# Minibinder design against a bacterial DNA-binding protein

Target sequence: MAMSKKVVKNWLALAEYDFETAKAMMKSGRYLYVAFTCQQTIEKALKALYVKEKEETPPYTHNLIRLAEELSIGKQIDEETNRFLERLNSYYIQSRYTEEIYQISKSLDKKSAQEILSKTGELFKWLKKHV

Starting binder: DEEAEELFEDLREFQEILIEAEGEDEAGILELLIITDEFGEFYLLNGGDVTADNAEDFVEFVRTHGPYSEEELALFAEFYRAFYSFRERRRRRR

This is the structural model for those sequences.
């Protein structure tokens, strides 16, 4: 129990780390990296919930839908939030494929990055309440 | 946990220094973010007790989880060693 609480707090700290990175990237106008780090924020928050609920090491996956489906909060995710998780899934860049970077970068501007950051913050706050 | 909090504070400072150094290099900044995220996950999945000698373990972790070239894996190893060298200097000052 004390070990699980420590691990949960550490996953949340890493999620917070990623969210602070996302805010810094927004401030510097690096919108591609806002999207990437927002995906990472939610991934880490879901992994924190996984440890809390399952008391097991979370699976090594970047698929937010798959993580959420493993958790009780998955039943509380409405259609709009589920679509946002699918959108965030598309922002995970596993390698330095220049074509993938170009396509994602071309689709993002200040307005869309601000929207992603705002929705990520709201979802992150909601997920933290369940920890 | 004081140990994990200290590590993440050190990691933040190290990352900020490296991002600043990259400037406008989009590929370089993305590479740094990827390496930093993989390190954070490696740290947590390995129980939070990694040392300067664990660079090869980190490299093997990322080799099994992504399509990284040997040149990219060398950068992961360099990141690991540089971070722990940076962290050792800061721990001595505390």
């Amino acid at each position: 129990m004390a070990m699980s609480k420590k691990v949960v707090k550490n996953w949340l700290a890493l999620a917070e780390y990623d969210f602070e990175t996302a805010k810094a990237m927004m401030k510097s106008g690096r919108y591609l990296y806002v999207a990437f780090t927002c995906q990472q924020t939610i991934e880490k928050a879901l992994k924190a919930l996984y440890v809390k609920e399952k008391e097991e090491t979370p699976p090594y996956t970047h698929n937010l839908i798959r993580l959420a489906e493993e958790l009780s909060i998955g039943k509380q995710i409405d259609e709009e939030t589920n679509r946002f998780l699918e959108r965030l899934n598309s922002y995970y860049i596993q390698s330095r494929y220049t074509e993938e970077i170009y396509q994602i970068s071309k689709s993002l501007d200040k307005k869309s990055a601000q929207e992603i950051l705002s929705k990520t913050g709201e979802l992150f706050k909601w997920l933290k309440k369940h920890v | 946990d004081e140990e994990a909090e200290e590590l993440f504070e050190d990691l933040r400072e190290f990352q900020e220094i490296l991002i600043e150094a990259e400037g406008e290099d989009e590929a370089g900044i993305l590479e740094l973010l990827i390496i930093t995220d993989e390190f954070g996950e490696f740290y947590l999945l390995n129980g939070g007790d990694v040392t300067a000698d664990n660079a090869e373990d980190f490299v093997e972790f990322v080799r099994t989880h992504g399509p990284y070239s040997e040149e990219e894996l060398a950068l992961f190893a360099e990141f690991y060693r540089a971070f722990y060298s940076f962290r050792e200097r800061r721990r001595r000052r505390r």

The structures and outcomes described here are computed predictions, unverified by experiment.

## Round 1: Phe8Asn

Phe8, in the binder's first helix, lay against target Ala13 and Leu14. The binder bearing Phe8Asn was predicted to engage the target far less tightly than the starting design, which remained the incumbent. Asparagine only grazed these residues, and binder Leu11 lost its contacts with target Tyr17. A small polar group probably covered this nonpolar patch poorly.

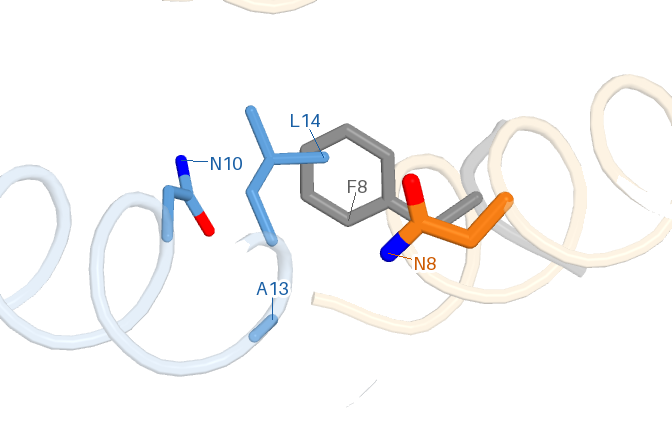
Phe8Asn beside target Asn10, Ala13 and Leu14, with the old side chain gray, the new one orange and target residues blue. The close-ups each come from a single predicted structure, whose polar contacts are dashed; some don't hold up in repeat predictions, and the text doesn't count them.

## Round 2: Ala4Gly

Binder Ala4, in the same helix, brushed target Asn10. Predicted affinity was compromised by Ala4Gly, and the change was dropped. Glycine made no lasting target contact, and its flexibility may have loosened the helix.

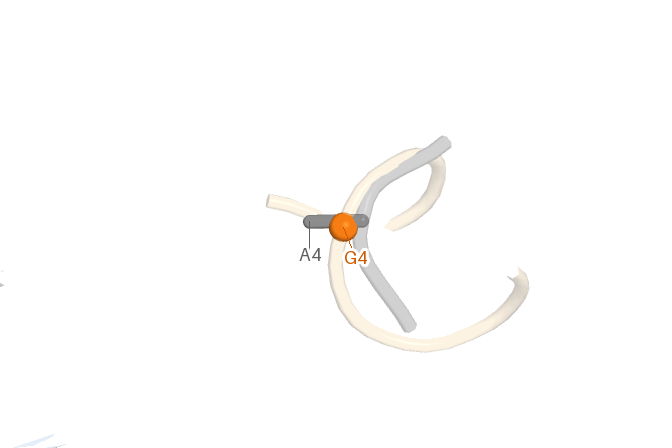
Ala4Gly, with the old binder laid onto the new pose and no target residue close enough to draw.

## Round 3: Arg12Tyr

Arg12, also in helix 1, contacted target Tyr17, Glu20 and Thr21, hydrogen bonding to Thr21 and the Tyr17 backbone. In short, Arg12Tyr likely meant better binding, and it became the incumbent. The tyrosine rested on target Tyr17 and Asp18 and hydrogen bonded to Asp18, while binder Phe8 gained contacts with target Asn10 and Tyr17. A rigid ring with a polar tip apparently suited this mixed surface.

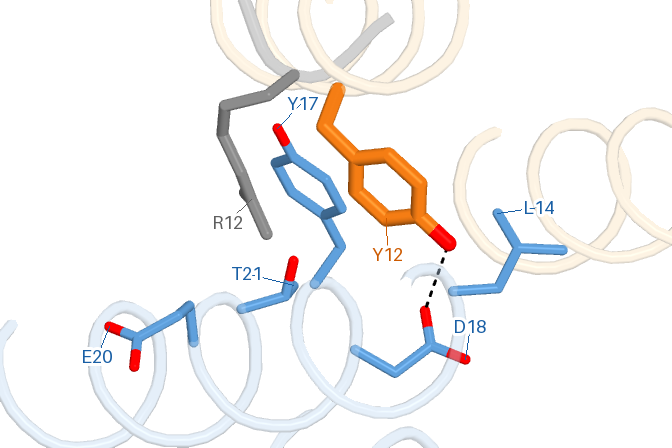
Arg12Tyr with target Leu14, Tyr17, Asp18, Glu20 and Thr21.

## Round 4: Gly66Glu

Gly66, in the loop after the binder's third helix, had only marginal contact with target Gln94. Gly66Glu was computed to stabilize the complex and was carried forward. Glutamate hydrogen bonded to target Tyr60, His62 and Gln94 and lay against Tyr60, probably exploiting polar partners that glycine could not reach.

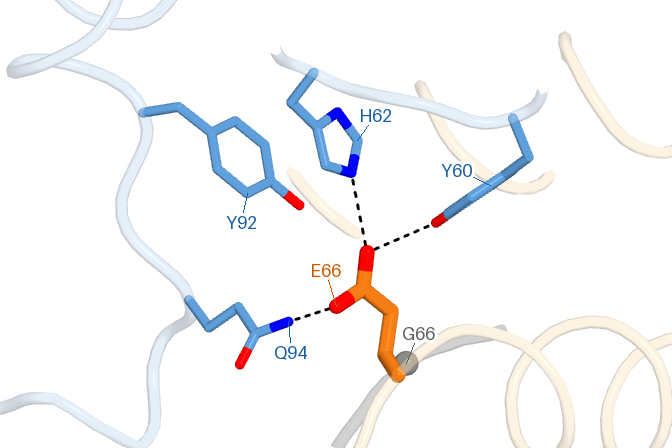
Gly66Glu with target Tyr60, His62, Tyr92 and Gln94.

## Round 5: Ile29Val

Ile29, in the binder's second helix, leaned on target Tyr33. The predicted verdict on Ile29Val was neutral for binding, so the incumbent stayed. Valine kept the contact, suggesting that isoleucine's extra carbon contributed little.

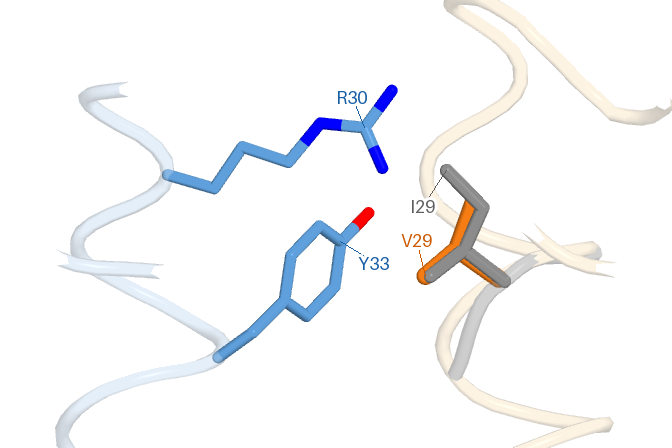
Ile29Val with target Arg30 and Tyr33.

## Round 6: Ala4Tyr

Binder Ala4 still made only glancing contact with target Asn10. With Ala4Tyr, the binder was expected to hold the target less tightly than the incumbent did, and alanine was kept. The ring did settle against Asn10, so the contacts did not explain the loss. Alanine's greater helix preference may account for its advantage over both glycine and tyrosine.

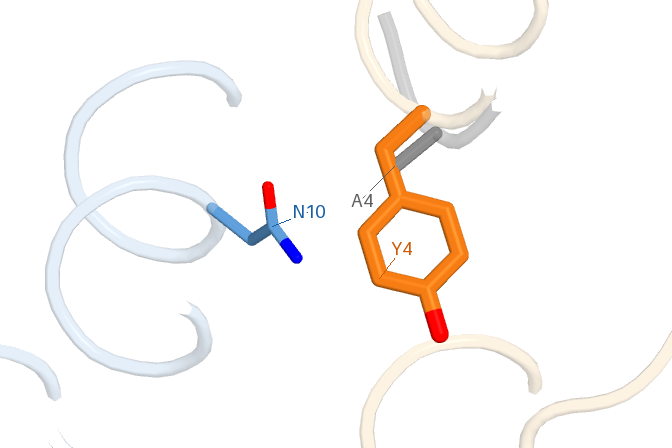
Ala4Tyr beside target Asn10.

## Round 7: Glu24Met

Glu24, in the loop between the binder's first two helices, skimmed target Arg30. Modelled affinity was essentially unaltered by Glu24Met, which was not adopted. Methionine found no steady partner, and nearby binder Ile19 and Gly23 lost their contacts with target Met25 and Arg30. This edge of the interface seemed tolerant.

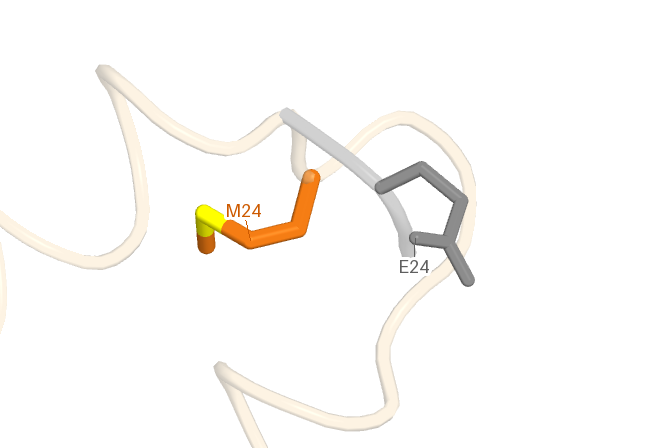
Glu24Met, with the old binder superimposed on the new pose and no target residue near enough to show.

## Round 8: Leu44Ala

Leu44, in binder helix 2, sat against target Asn10, Trp11 and Leu14. Leu44Ala likely made no difference to predicted binding, and the incumbent stood. Alanine still touched Trp11, and its backbone hydrogen bonded to Asn10. Binder Leu45 also reached Trp11, perhaps compensating for the lost bulk.

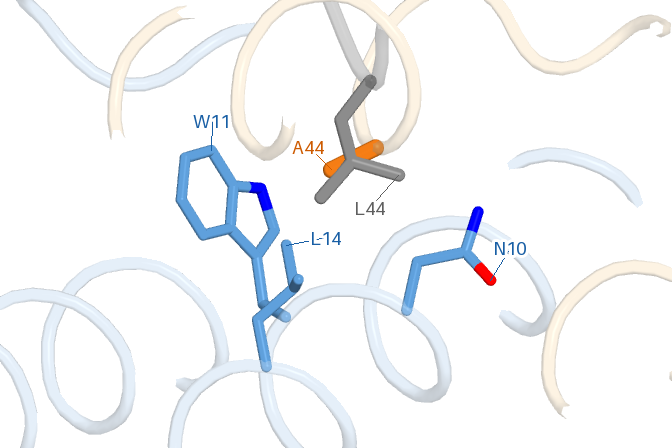
Leu44Ala with target Asn10, Trp11 and Leu14.

## Round 9: Phe8Val

Binder Phe8 now spanned target Asn10, Ala13, Leu14 and Tyr17. Phe8Val strongly destabilized the modelled complex and was discarded. Valine retained all but the Asn10 contact, but probably covered much less surface. Its branching near the backbone also suits helices poorly.

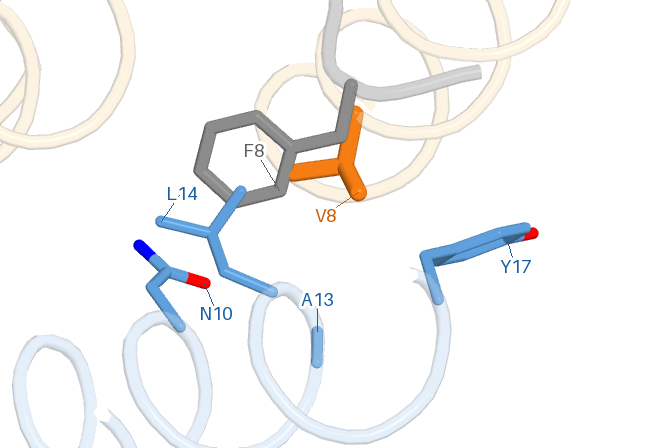
Phe8Val with target Asn10, Ala13, Leu14 and Tyr17.

## Round 10: Leu44Tyr

This change returned to binder Leu44, beside target Asn10, Trp11 and Leu14. The computed verdict was severely destabilizing for binding, so leucine stayed. Tyrosine lost the Trp11 contact, and binder Phe8 came away from target Asn10 and Ala13. Since alanine had been tolerated, the ring was probably too bulky for this site.

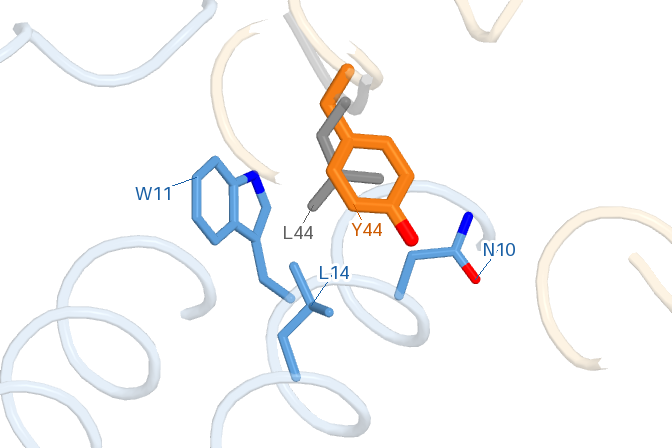
Leu44Tyr with target Asn10, Trp11 and Leu14.

## Round 11: Glu9Pro

Glu9, within binder helix 1, just reached target Tyr17. The Glu9Pro binder was predicted to bind far less tightly than the incumbent and was set aside. Proline made no stable contact, binder Phe8 lost target Asn10 and Tyr17, and binder Glu5 lost its salt bridge to target Lys9. Lacking a backbone amide hydrogen, proline probably distorted the helix.

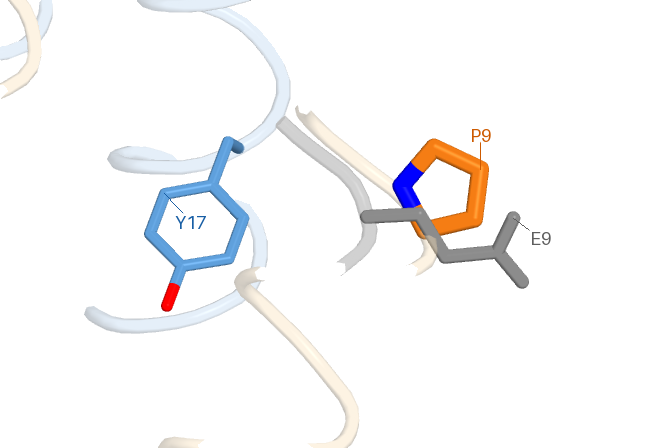
Glu9Pro near target Tyr17.

## Round 12: Leu33Arg

Leu33, in binder helix 2, nestled against target Tyr33, Phe36 and Thr37. Predicted affinity was badly compromised by Leu33Arg, and the incumbent remained. Arginine kept the aromatic contacts and formed a salt bridge with target Asp18, but also approached target Lys44. Repulsion and the cost of burying a charge may have outweighed the new pairing.

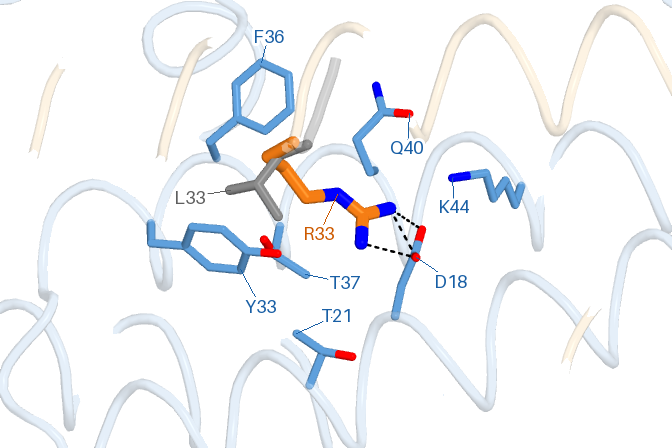
Leu33Arg with target Asp18, Thr21, Tyr33, Phe36, Thr37, Gln40 and Lys44.

## Round 13: Glu66Arg

Binder Glu66 hydrogen bonded to target Tyr60, His62 and Gln94. For Glu66Arg, the prediction was little or no change in binding, and glutamate was retained. Arginine instead lay on target Tyr92 and hydrogen bonded to it and to the backbone of Ile93 and Gln94. Reach and hydrogen bonding apparently mattered more here than the sign of the charge.

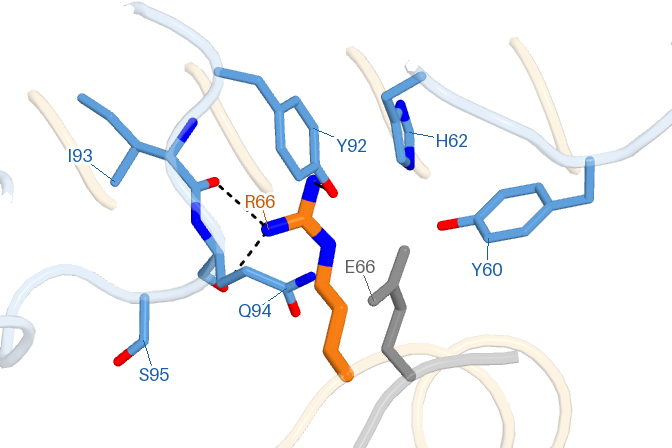
Glu66Arg with target Tyr60, His62, Tyr92, Ile93, Gln94 and Ser95.

## Round 14: Phe8Leu

Binder Phe8 still covered target Asn10, Ala13, Leu14 and Tyr17. Phe8Leu was computed to destabilize the complex and was not kept. Leucine held only Leu14. It cost less than valine or asparagine had, perhaps because it was larger and helix-friendly, but none matched the broad aromatic ring.

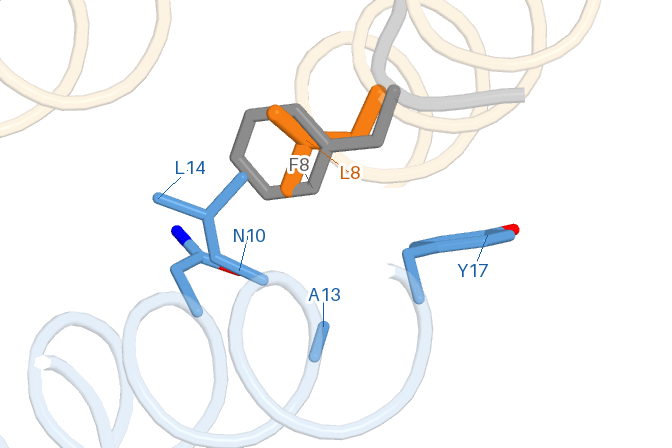
Phe8Leu with target Asn10, Ala13, Leu14 and Tyr17.

## Round 15: Leu45Arg

Leu45, in binder helix 2, touched target Thr57. Leu45Arg was predicted to be stabilizing for binding and joined the incumbent. Arginine lay along target Thr57 and Tyr60 and hydrogen bonded to the backbone of Pro58 and Pro59. Bonds to this loop's carbonyls probably outweighed the nearby positive charge of target Lys47.

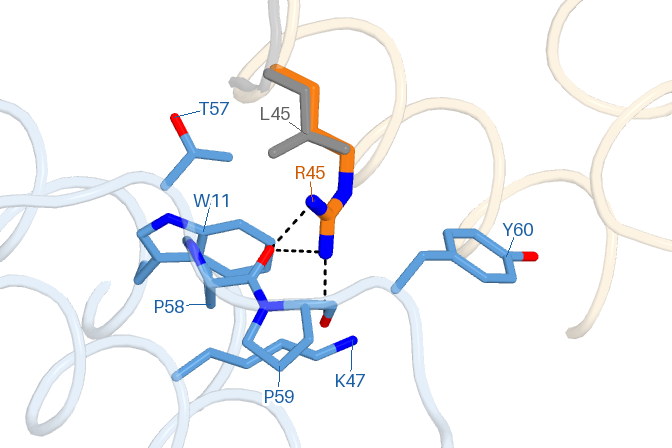
Leu45Arg with target Trp11, Lys47, Thr57, Pro58, Pro59 and Tyr60.

## Round 16: Gln15Gly

Gln15, in binder helix 1, lightly touched target Thr21. The binder carrying Gln15Gly was expected to engage the target much less tightly than the incumbent, so glutamine stayed. Glycine had no steady contact, and binder Tyr12, Ile19 and Gly23 lost contacts with target Asp18, Met25 and Arg30, respectively. Such widespread losses suggested a weakened helix.

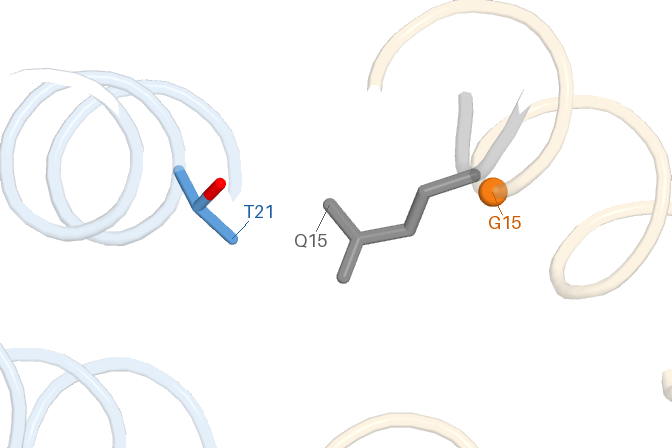
Gln15Gly near target Thr21.

## Round 17: Tyr12Asn

Binder Tyr12 lay across target Leu14, Tyr17 and Asp18, hydrogen bonding to the last. Computed affinity fell with Tyr12Asn, and the change was dropped. Asparagine touched only Tyr17. It was probably too short to reach Asp18 and lacked the ring surface that had favored tyrosine over arginine.

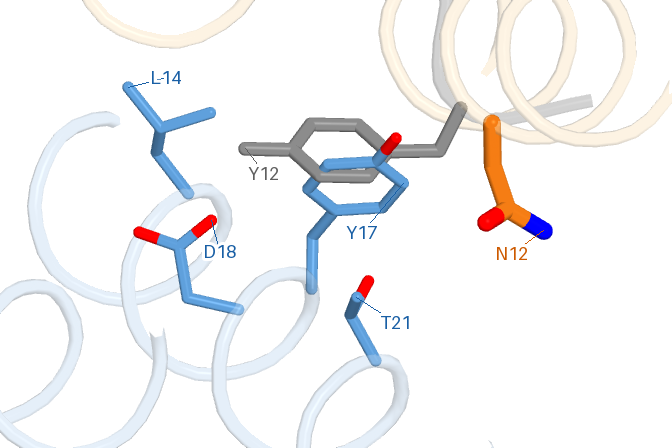
Tyr12Asn with target Leu14, Tyr17, Asp18 and Thr21.

## Round 18: His65Phe

His65, in binder helix 3, rested on target Tyr60. In brief, His65Phe likely meant far worse binding, and the incumbent was kept. The variant could not be placed reliably on the target, so no contacts were available to explain the result. Histidine's polarity or smaller ring may have mattered.

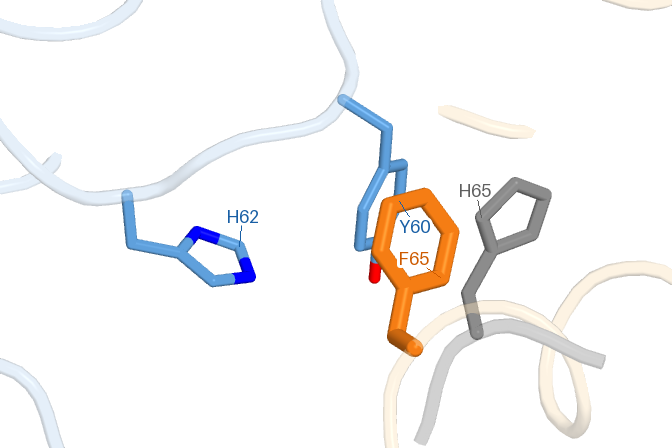
His65Phe, laid onto the earlier design's pose, with target Tyr60 and His62.

## The resulting design

The best design carried Arg12Tyr + Leu45Arg + Gly66Glu. It had a confidently modelled interface and was predicted to bind far better than the starting binder.

Final binder: DEEAEELFEDLYEFQEILIEAEGEDEAGILELLIITDEFGEFYLRNGGDVTADNAEDFVEFVRTHEPYSEEELALFAEFYRAFYSFRERRRRRR

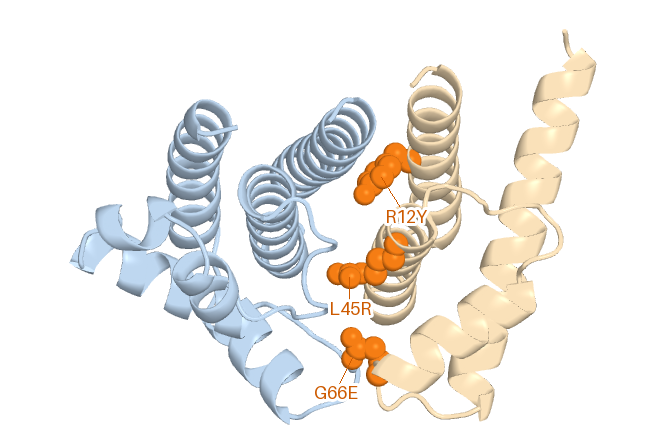
The whole final complex, with the target pale blue, the binder pale orange and side chains differing from the start as orange spheres.

## What the target wants from a binder

The predictions favored aromatic rings on binder helix 1, facing target Leu14 and Tyr17: phenylalanine at position 8, and tyrosine at 12, where it also bonded to target Asp18. On helix 2, they favored nonpolar leucine at 33 against target Tyr33 and Phe36, and a small or medium aliphatic residue at 44. Long hydrogen-bonding side chains suited the target's loops, with arginine at binder position 45 and glutamate or arginine at 66. Binder Asp37 and Glu41 formed salt bridges with target Lys44 and Lys47, though neither was varied. Binder positions 24 and 29 tolerated the changes tried.

The predictions argued against smaller side chains at binder positions 8 and 12, arginine at 33, tyrosine at 4 or 44, and phenylalanine in place of His65. They also disfavored glycine or proline in helix 1, even at positions that hardly touched the target.